Engineer: The target is pyrimidine dimer DNA glycosylase from Vitreoscilla, and the sequence shown may be one domain of it.
Target: MRLWHHDLLPYLPRSQLLAQWRELNSIYAKEDQHVLINYVYEYPKEDLYAYSLMVVAQMQARGFQIRAWDKYEAYFAAYRTLKPSQLPRQPFAKHHDGAYLNVCFFNLYEKWVCGQKDYPIELFESLKNFWLTKTAAQNSDKEVFLNSLLRSIS
Starting binder, a 66-residue minibinder: MKLKLTEEEEKEMKRKYKELKEFFNQNGVPISERVLKEILKKILKNHLGKPDATDKDVDELIKKFE

The predicted pose of the binder on its target:
Amino acid sequence: MRLWHHDLLPYLPRSQLLAQWRELNSIYAKEDQHVLINYVYEYPKEDLYAYSLMVVAQMQARGFQIRAWDKYEAYFAAYRTLKPSQLPRQPFAKHHDGAYLNVCFFNLYEKWVCGQKDYPIELFESLKNFWLTKTAAQNSDKEVFLNSLLRSIS
Amino acid sequence: MKLKLTEEEEKEMKRKYKELKEFFNQNGVPISERVLKEILKKILKNHLGKPDATDKDVDELIKKFE
């Protein structure tokens, strides 16, 4: 159980994206406690609101129909009038740092390598390219290695 | 059955093993045993043409490389 790094939400396979929404609803309903997510309660609620909007946007862009809005709407009732410019652009910025991006990326890498069925190669390639752009601007060796490795295991 | 590797194939597998561990460590995420084994098995099957490679074959190679 975790909040995926906010930059990686576009690259989650279907299962992980849907699970993220369910985990968010557990927070909305009872402020669920778990060692990997408890940091969210140390940030302003605007961070979780911004993160939640990113998850919703991804689900809607993929054509998912969200039916259970009541907990989300109740939890963020005081925040509905906030304009996008008033929300953090990088929610959980201290926790969602470069090291956390790598933890999340390699977790998704593991899912794809081990044959997760709802992780199409095109989505995984997009994840890889994003990660290389985000992290390897100063080290082309990463790109050469990952491309060589992908060819070897494909 | 027993996996048959030439000396050059075994050297390549050892190099890939070391490169994988180094790559993950350089990015701050030590490679898990499960991911390491799965990648090496896919290299054997797909790159080196060893379609009968098993998890046991990979375990034995890793023991040689350590």
Every structure and every binding outcome we discuss comes from a computer model, not from a laboratory measurement. The starting design is the first template. The first mutant is N27→M, near the end of the binder's helix 1. What does N27 do there, and what happens?

Analyst: In the template, N27 makes a backbone H-bond to the target's N102, packs against F106 and W131, and uses its side chain to H-bond with K142. The substitution is computed to be strongly unfavorable, so the template stays as it is. M27 still lies against F106, W131 and K142, but both H-bonds are gone. A likely reason is that methionine's side chain cannot replace asparagine's H-bond to K142.

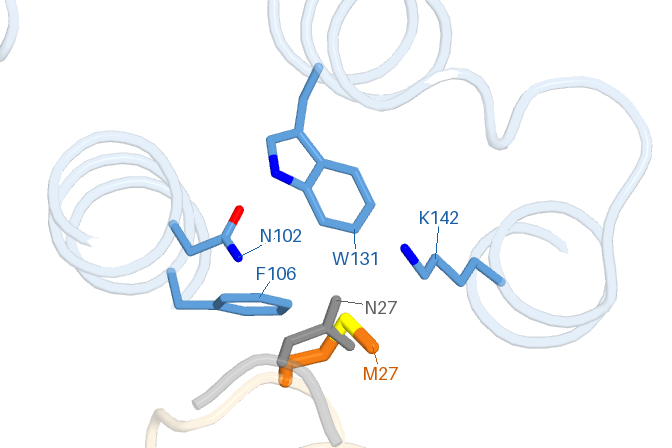
N27→M on the binder, with the old side chain in gray, the new one in orange, and target residues N102, F106, W131 and K142 in blue. Each close-up shows one of several predicted models, with close polar atoms joined by dashes; the text counts only contacts that most of the models share.

Engineer: Next, F23→L + R34→Y on the same template. F23 is in helix 1 and R34 in helix 2. What do they touch?

Analyst: F23 sits among the target's F106, W131, K142, F145 and L146. R34 forms a salt bridge with E110 and also packs on C114. For the pair, the predicted effect is negative, and large. The model gives no reliable placement for the mutant, so there are no new contacts to read. Tyrosine has no positive charge to pair with E110, and leucine lacks the aromatic ring of phenylalanine; either change could contribute, and this mutant cannot separate them.

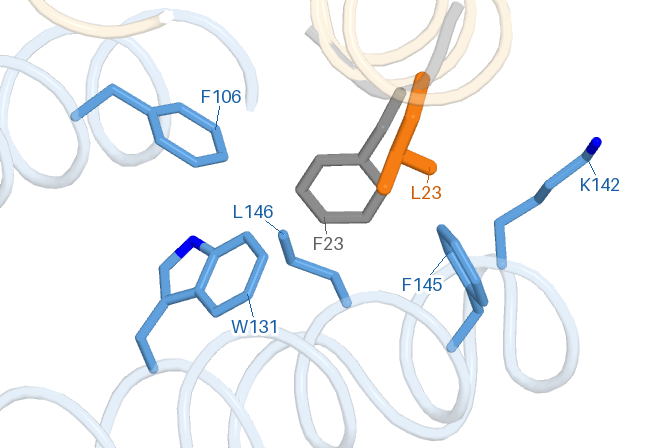
The F23→L substitution, drawn with target residues F106, W131, K142, F145 and L146.

Engineer: Now I39→P, in the middle of helix 2. I39 packs on the target's Y109, V113 and L149. Does proline work there?

Analyst: Computed binding goes down sharply, and the template is kept. P39 holds on to V113 only. Elsewhere on the binder, N27 loses its backbone H-bond to N102, and V29 pulls away from N102 and V103. New contacts appear too: K16 H-bonds to S148, S32 H-bonds to E110, and I43 reaches S152. The probable cause is that proline disrupts the regular H-bonding inside a helix, which could disturb more than its own position.

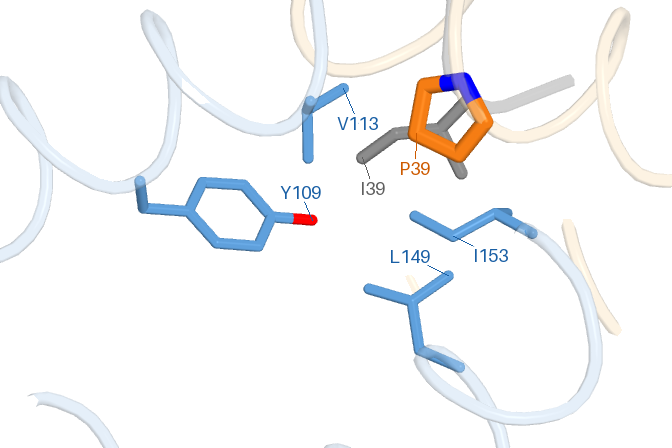
The I39→P substitution, drawn with target residues Y109, V113, L149 and I153.

Engineer: F23→M + R34→Y returns to the two positions tried together earlier, with methionine at 23 this time. The old contacts are the same: F23 against F106, W131, K142, F145 and L146 of the target, and R34 paired with E110 and packed on C114. How does it fare?

Analyst: A large predicted loss. Once more the model does not settle on a binding arrangement, so the new side chains cannot be assigned contacts. Methionine is flexible and hydrophobic but not aromatic, which may matter beside F106, W131 and F145. The loss of R34's charge is still mixed in, so neither substitution can be blamed alone.

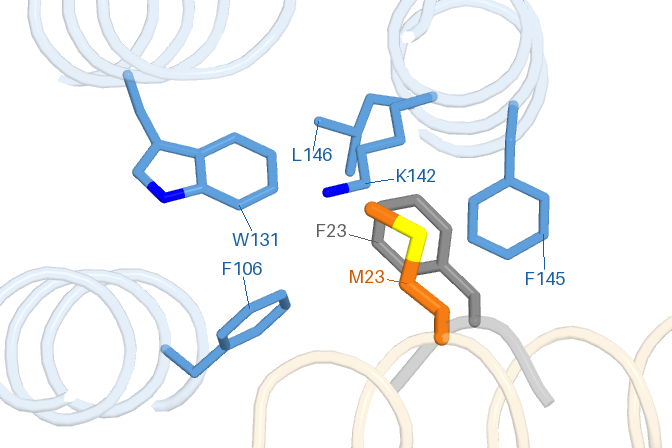
The F23→M substitution, drawn with target residues F106, W131, K142, F145 and L146.

Engineer: Then F23→L + I43→A, which leaves R34 in place. F23 has the contacts you just described. What about I43?

Analyst: I43, in helix 2, has only slight contact with the target's L149, S152 and I153. This mutant is computed to be strongly unfavorable as well, and the template does not change. Neither new residue has a dependable position in the model. Since I43 contributes little contact, the missing ring at 23 is the likelier cause, though alanine at 43 also removes hydrophobic bulk and the two are not tested apart.

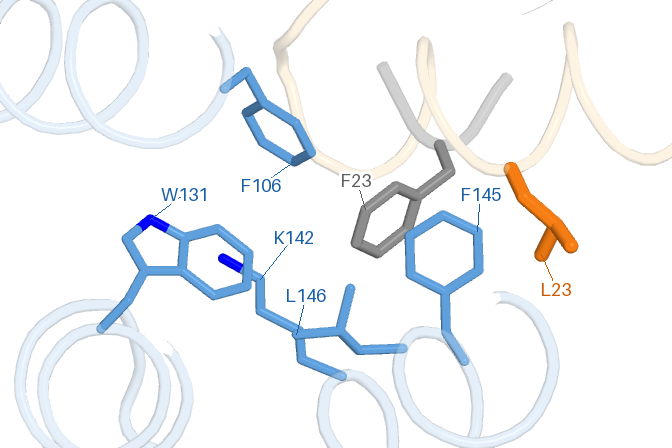
The F23→L substitution in the mutant that also carries I43→A, drawn with target residues F106, W131, K142, F145 and L146.

Engineer: E38→Q + K42→E changes two charged residues of helix 2. E38 packs on V113 and C114 of the target, and K42 packs on V113 and I153. What is the result?

Analyst: There is a plain predicted loss, so the template carries on unchanged. Q38 keeps both of E38's contacts. E42 keeps I153 but loses V113, and nearby N46 loses its packing on I153 and S154 and its side-chain H-bond to the backbone of I153. The disturbance lies around 42 rather than 38, which hints that reversing the charge at 42 is the costlier change, but the pair does not prove it.

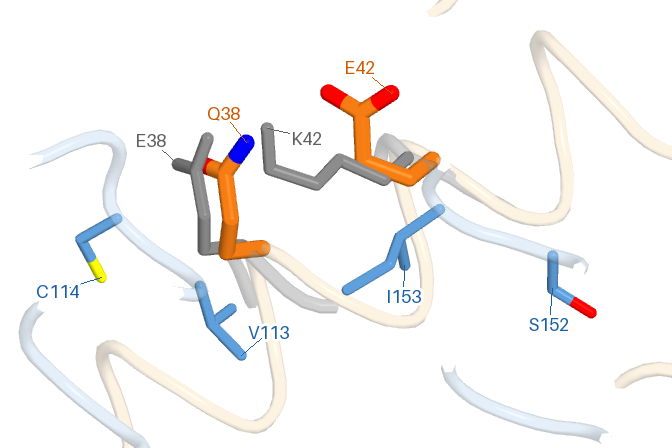
The E38→Q and K42→E substitutions, drawn with target residues V113, C114, S152 and I153.

Engineer: K16→P + F23→G, both in helix 1. K16 has marginal contact with the target's S148 and S152, while F23 fills the site between F106, W131, K142, F145 and L146. What does the model say?

Analyst: The predicted effect is strongly negative. No trustworthy pose comes out for either new residue. Glycine has no side chain to pack with, and both glycine and proline tend to weaken a helix, so the combination plausibly harms contact and fold together. How much each one costs is unknown.

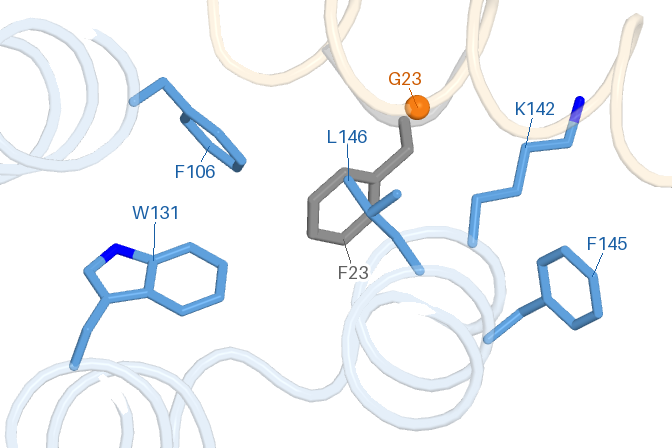
The F23→G substitution, drawn with target residues F106, W131, K142, F145 and L146.

Engineer: L20→F is a single substitution in helix 1. L20 packs on the target's F145 and L149. Would a larger, aromatic side chain do better?

Analyst: Computed binding falls by a wide margin, and the template stands. F20 stays on L149 but no longer packs on F145, and the binder's I39 loses L149. I43 does gain S152 and I153, without rescuing the mutant. The extra size of phenylalanine may be hard to accommodate here, forcing neighbors to shift.

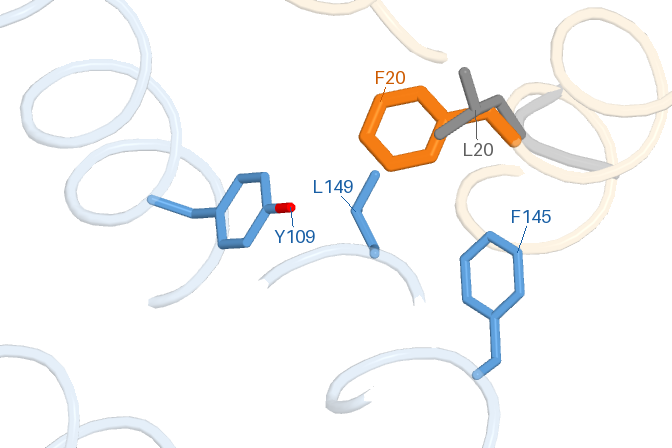
The L20→F substitution, drawn with target residues Y109, F145 and L149.

Engineer: Back to position 39 with I39→Q. The template's isoleucine packs on Y109, V113 and L149 of the target. What does a polar side chain do in that spot?

Analyst: It is computed to be favorable, a plain gain, and I39→Q is carried forward into a new template. Q39 H-bonds to Y109 and S152 and still packs on V113, L149 and I153. Around it, V35 now touches Y109, I43 touches S152, and N46 adds an H-bond to the backbone of S152. In exchange, K42 loses V113, and N46 loses its packing on I153 and S154. Glutamine probably suits this spot because it can H-bond to the tyrosine and serine while the rest of its chain still packs.

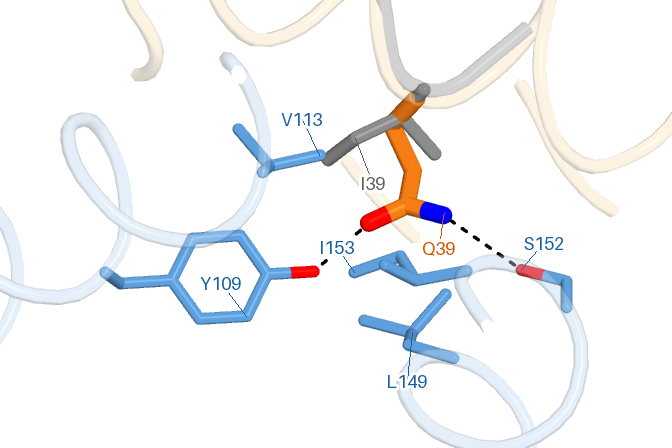
The I39→Q substitution, drawn with target residues Y109, V113, L149, S152 and I153.

Engineer: On that new template comes V35→L + L40→M, both in helix 2. What are the old residues doing?

Analyst: V35 packs on the target's Y109 and E110, while L40 has no lasting contact with the target. Together they bring another plain predicted gain, and both join the template. L35 keeps its old contacts and adds V113; M40 still does not touch the target. F23 now reaches L149, S32 H-bonds to E110, and Q39 H-bonds to the backbone of L149 but stops packing on V113. E19 and L20 lose F145. Leucine's longer side chain may explain the added reach to V113, but the credit belongs to the pair.

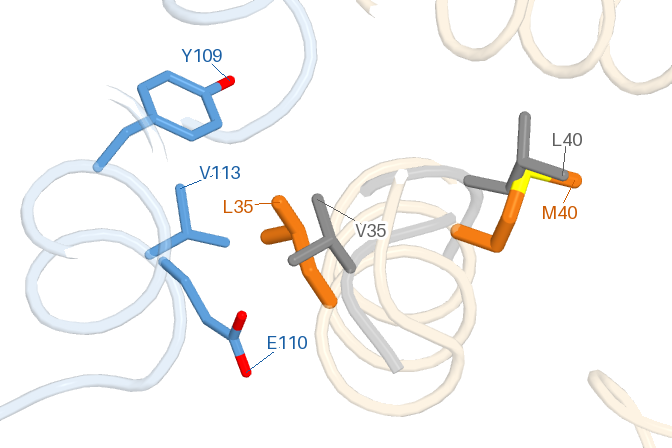
The V35→L and L40→M substitutions, drawn with target residues Y109, E110 and V113.

Engineer: N27→M again, now on the improved template. N27 has its original contacts: the backbone H-bond to N102, packing on F106 and W131, and the side-chain H-bond to K142. Does the new background change the answer?

Analyst: No. A large predicted loss appears here too, and the template is retained. This time the model finds no clear placement for M27. The explanation offered before still fits: methionine cannot supply the side-chain H-bond to K142.

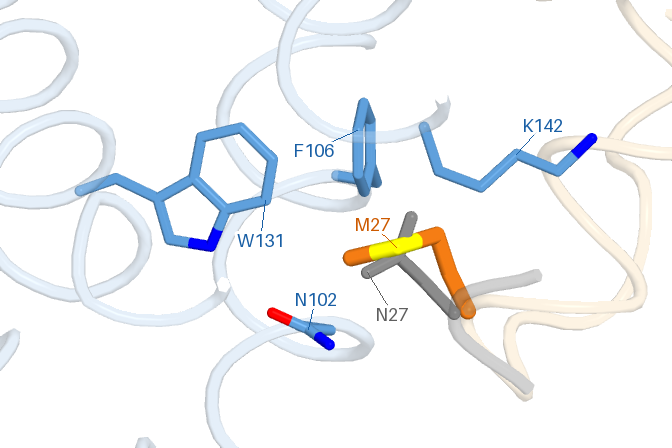
The N27→M substitution on the later template, drawn with target residues N102, F106, W131 and K142.

Engineer: E38→L replaces an acid with a hydrophobic residue in helix 2. E38 lies against V113 and C114 of the target, both fairly nonpolar. Is leucine better?

Analyst: The predicted effect is negative, at a moderate size, so E38 stays. L38 packs on the same V113 and C114. What changes is nearby: Q39 loses its H-bond to the backbone of L149 and K42 its H-bond to the backbone of V113, while K16 gains one to S152. Leucine's own contacts do not explain the drop; the lost neighboring H-bonds may be part of it.

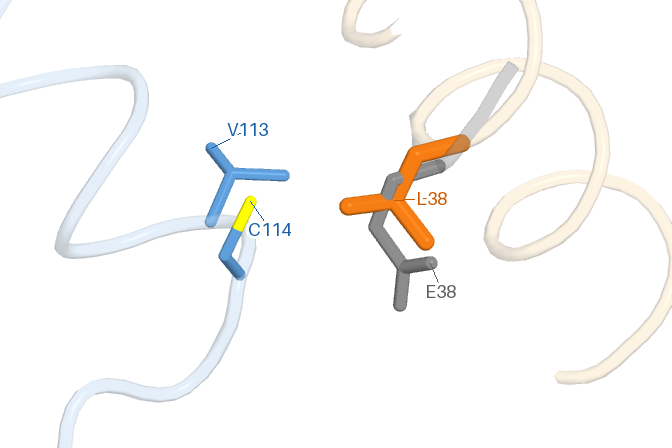
The E38→L substitution, drawn with target residues V113 and C114.

Engineer: N27→M + K63→A. N27's contacts are as before, and K63 is in helix 3. Does K63 meet the target?

Analyst: Not in any steady way. Computed binding drops heavily, and the template is unchanged. M27 keeps the backbone H-bond to N102 and packs on F106, W131 and K142, and A63 remains free of the target. E19 regains F145, R34 packs on E110 and Q39 packs on L149, but F23 loses W131 and L149, and F24 loses Y109. With the backbone H-bond intact, the missing side-chain H-bond to K142 looks like the more consistent problem, though K63→A is also present.

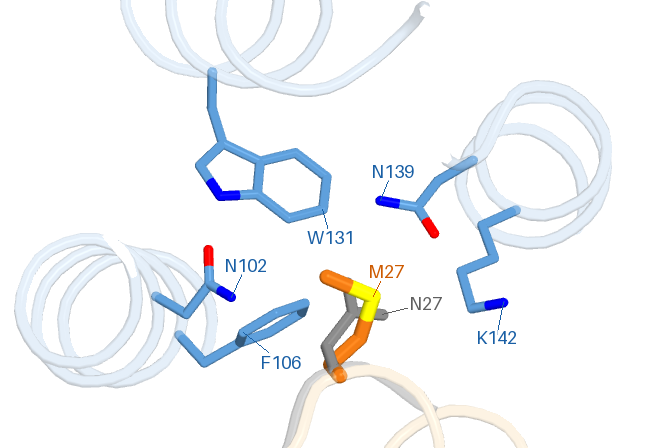
The N27→M substitution in the mutant that also carries K63→A, drawn with target residues N102, F106, W131, N139 and K142.

Engineer: K42→M, alone. In this template K42's side chain H-bonds to the backbone of V113, and it packs on V113 and I153. What does methionine give?

Analyst: It is computed to be unfavorable, a plain loss rather than a large one. M42 keeps I153 but lets go of V113. E19 gains F145, and Q39 and N46 gain H-bonds at S152, yet F23 loses W131, L146 and L149. Methionine is similarly long but cannot make lysine's H-bond, which is a reasonable explanation for part of the drop.

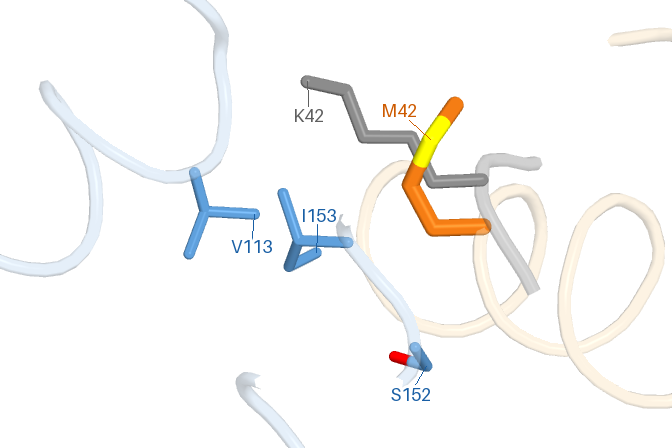
The K42→M substitution, drawn with target residues V113, S152 and I153.

Engineer: E38→Q + K42→F puts an aromatic residue at 42. E38 packs on V113 and C114, and K42 has the contacts you just gave. What now?

Analyst: A steep predicted loss, with the template kept. The model offers no firm position for either Q38 or F42. Phenylalanine, like methionine, cannot form the H-bond to V113's backbone, and it is bulkier too. The share due to E38→Q is not isolated.

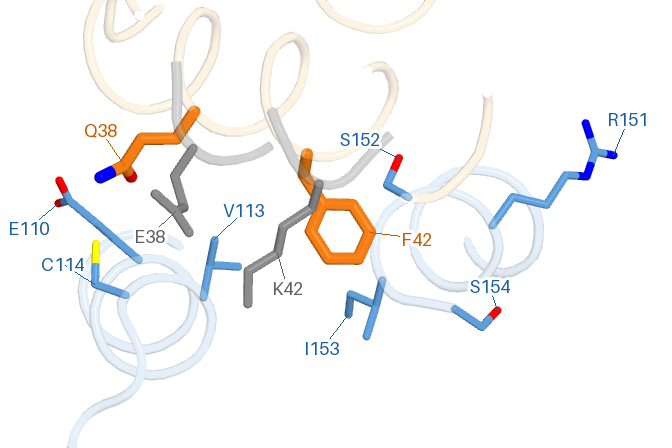
The E38→Q and K42→F substitutions, drawn with target residues E110, V113, C114, R151, S152, I153 and S154.

Engineer: Last, N27→T, which keeps a polar group at 27. N27 still H-bonds to N102 through its backbone and to K142 through its side chain, and packs on F106 and W131. Is threonine close enough?

Analyst: Apparently not: the predicted effect is negative and large. T27 has no well-defined pose, so the contacts cannot say why. Threonine can H-bond, but it is shorter than asparagine and may not reach K142.

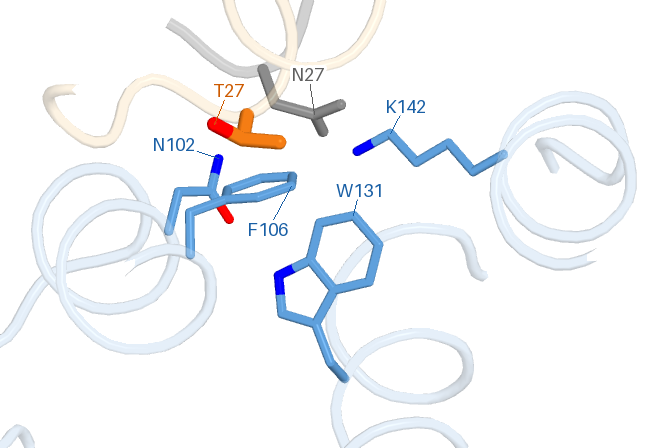
The N27→T substitution laid onto the earlier design's pose, drawn with target residues N102, F106, W131 and K142.

Engineer: Which design is the best overall?

Analyst: The template carrying I39→Q, V35→L and L40→M, whose computed binding is far above that of the starting design.
Final binder: MKLKLTEEEEKEMKRKYKELKEFFNQNGVPISERLLKEQMKKILKNHLGKPDATDKDVDELIKKFE

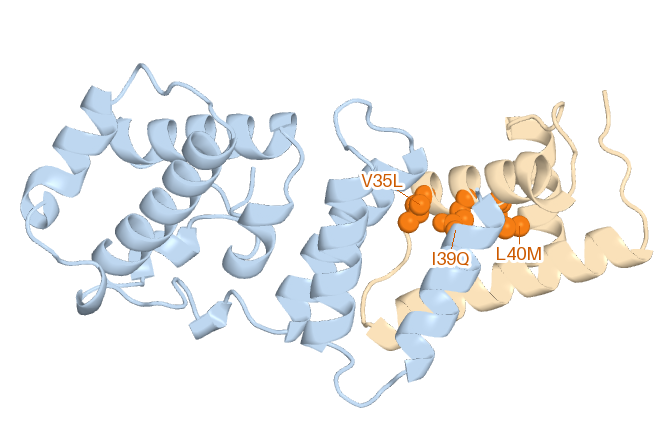
The whole final complex, with the target in pale blue, the binder in pale orange, and the side chains that differ from the start as orange spheres.

Engineer: So what does this target want from a binder?

Analyst: The predictions favor two neighboring helices with different jobs. On helix 1, position 27 wants asparagine: methionine and threonine both bring large predicted losses. Position 23 appears to want phenylalanine, set among F106, W131, F145 and L146 of the target; leucine, methionine and glycine all fare badly, though never tested alone. Position 20 favors leucine over the larger phenylalanine.

On helix 2, position 39 favors a side chain that packs and H-bonds, as glutamine does with Y109 and the backbone of L149; proline should be avoided. Leucine at 35 packs on Y109, E110 and V113, but its benefit is not separated from that of M40. Lysine is favored at 42, where methionine alone is worse, and glutamate and phenylalanine are worse alongside E38→Q. Glutamate is favored over leucine at 38, for reasons the contacts leave unclear. R34, paired with E110, is worth keeping on charge grounds, but its replacement was only tried together with changes at 23.

The broad caution is against trading a polar residue that H-bonds for a greasy one just because the surface nearby looks hydrophobic.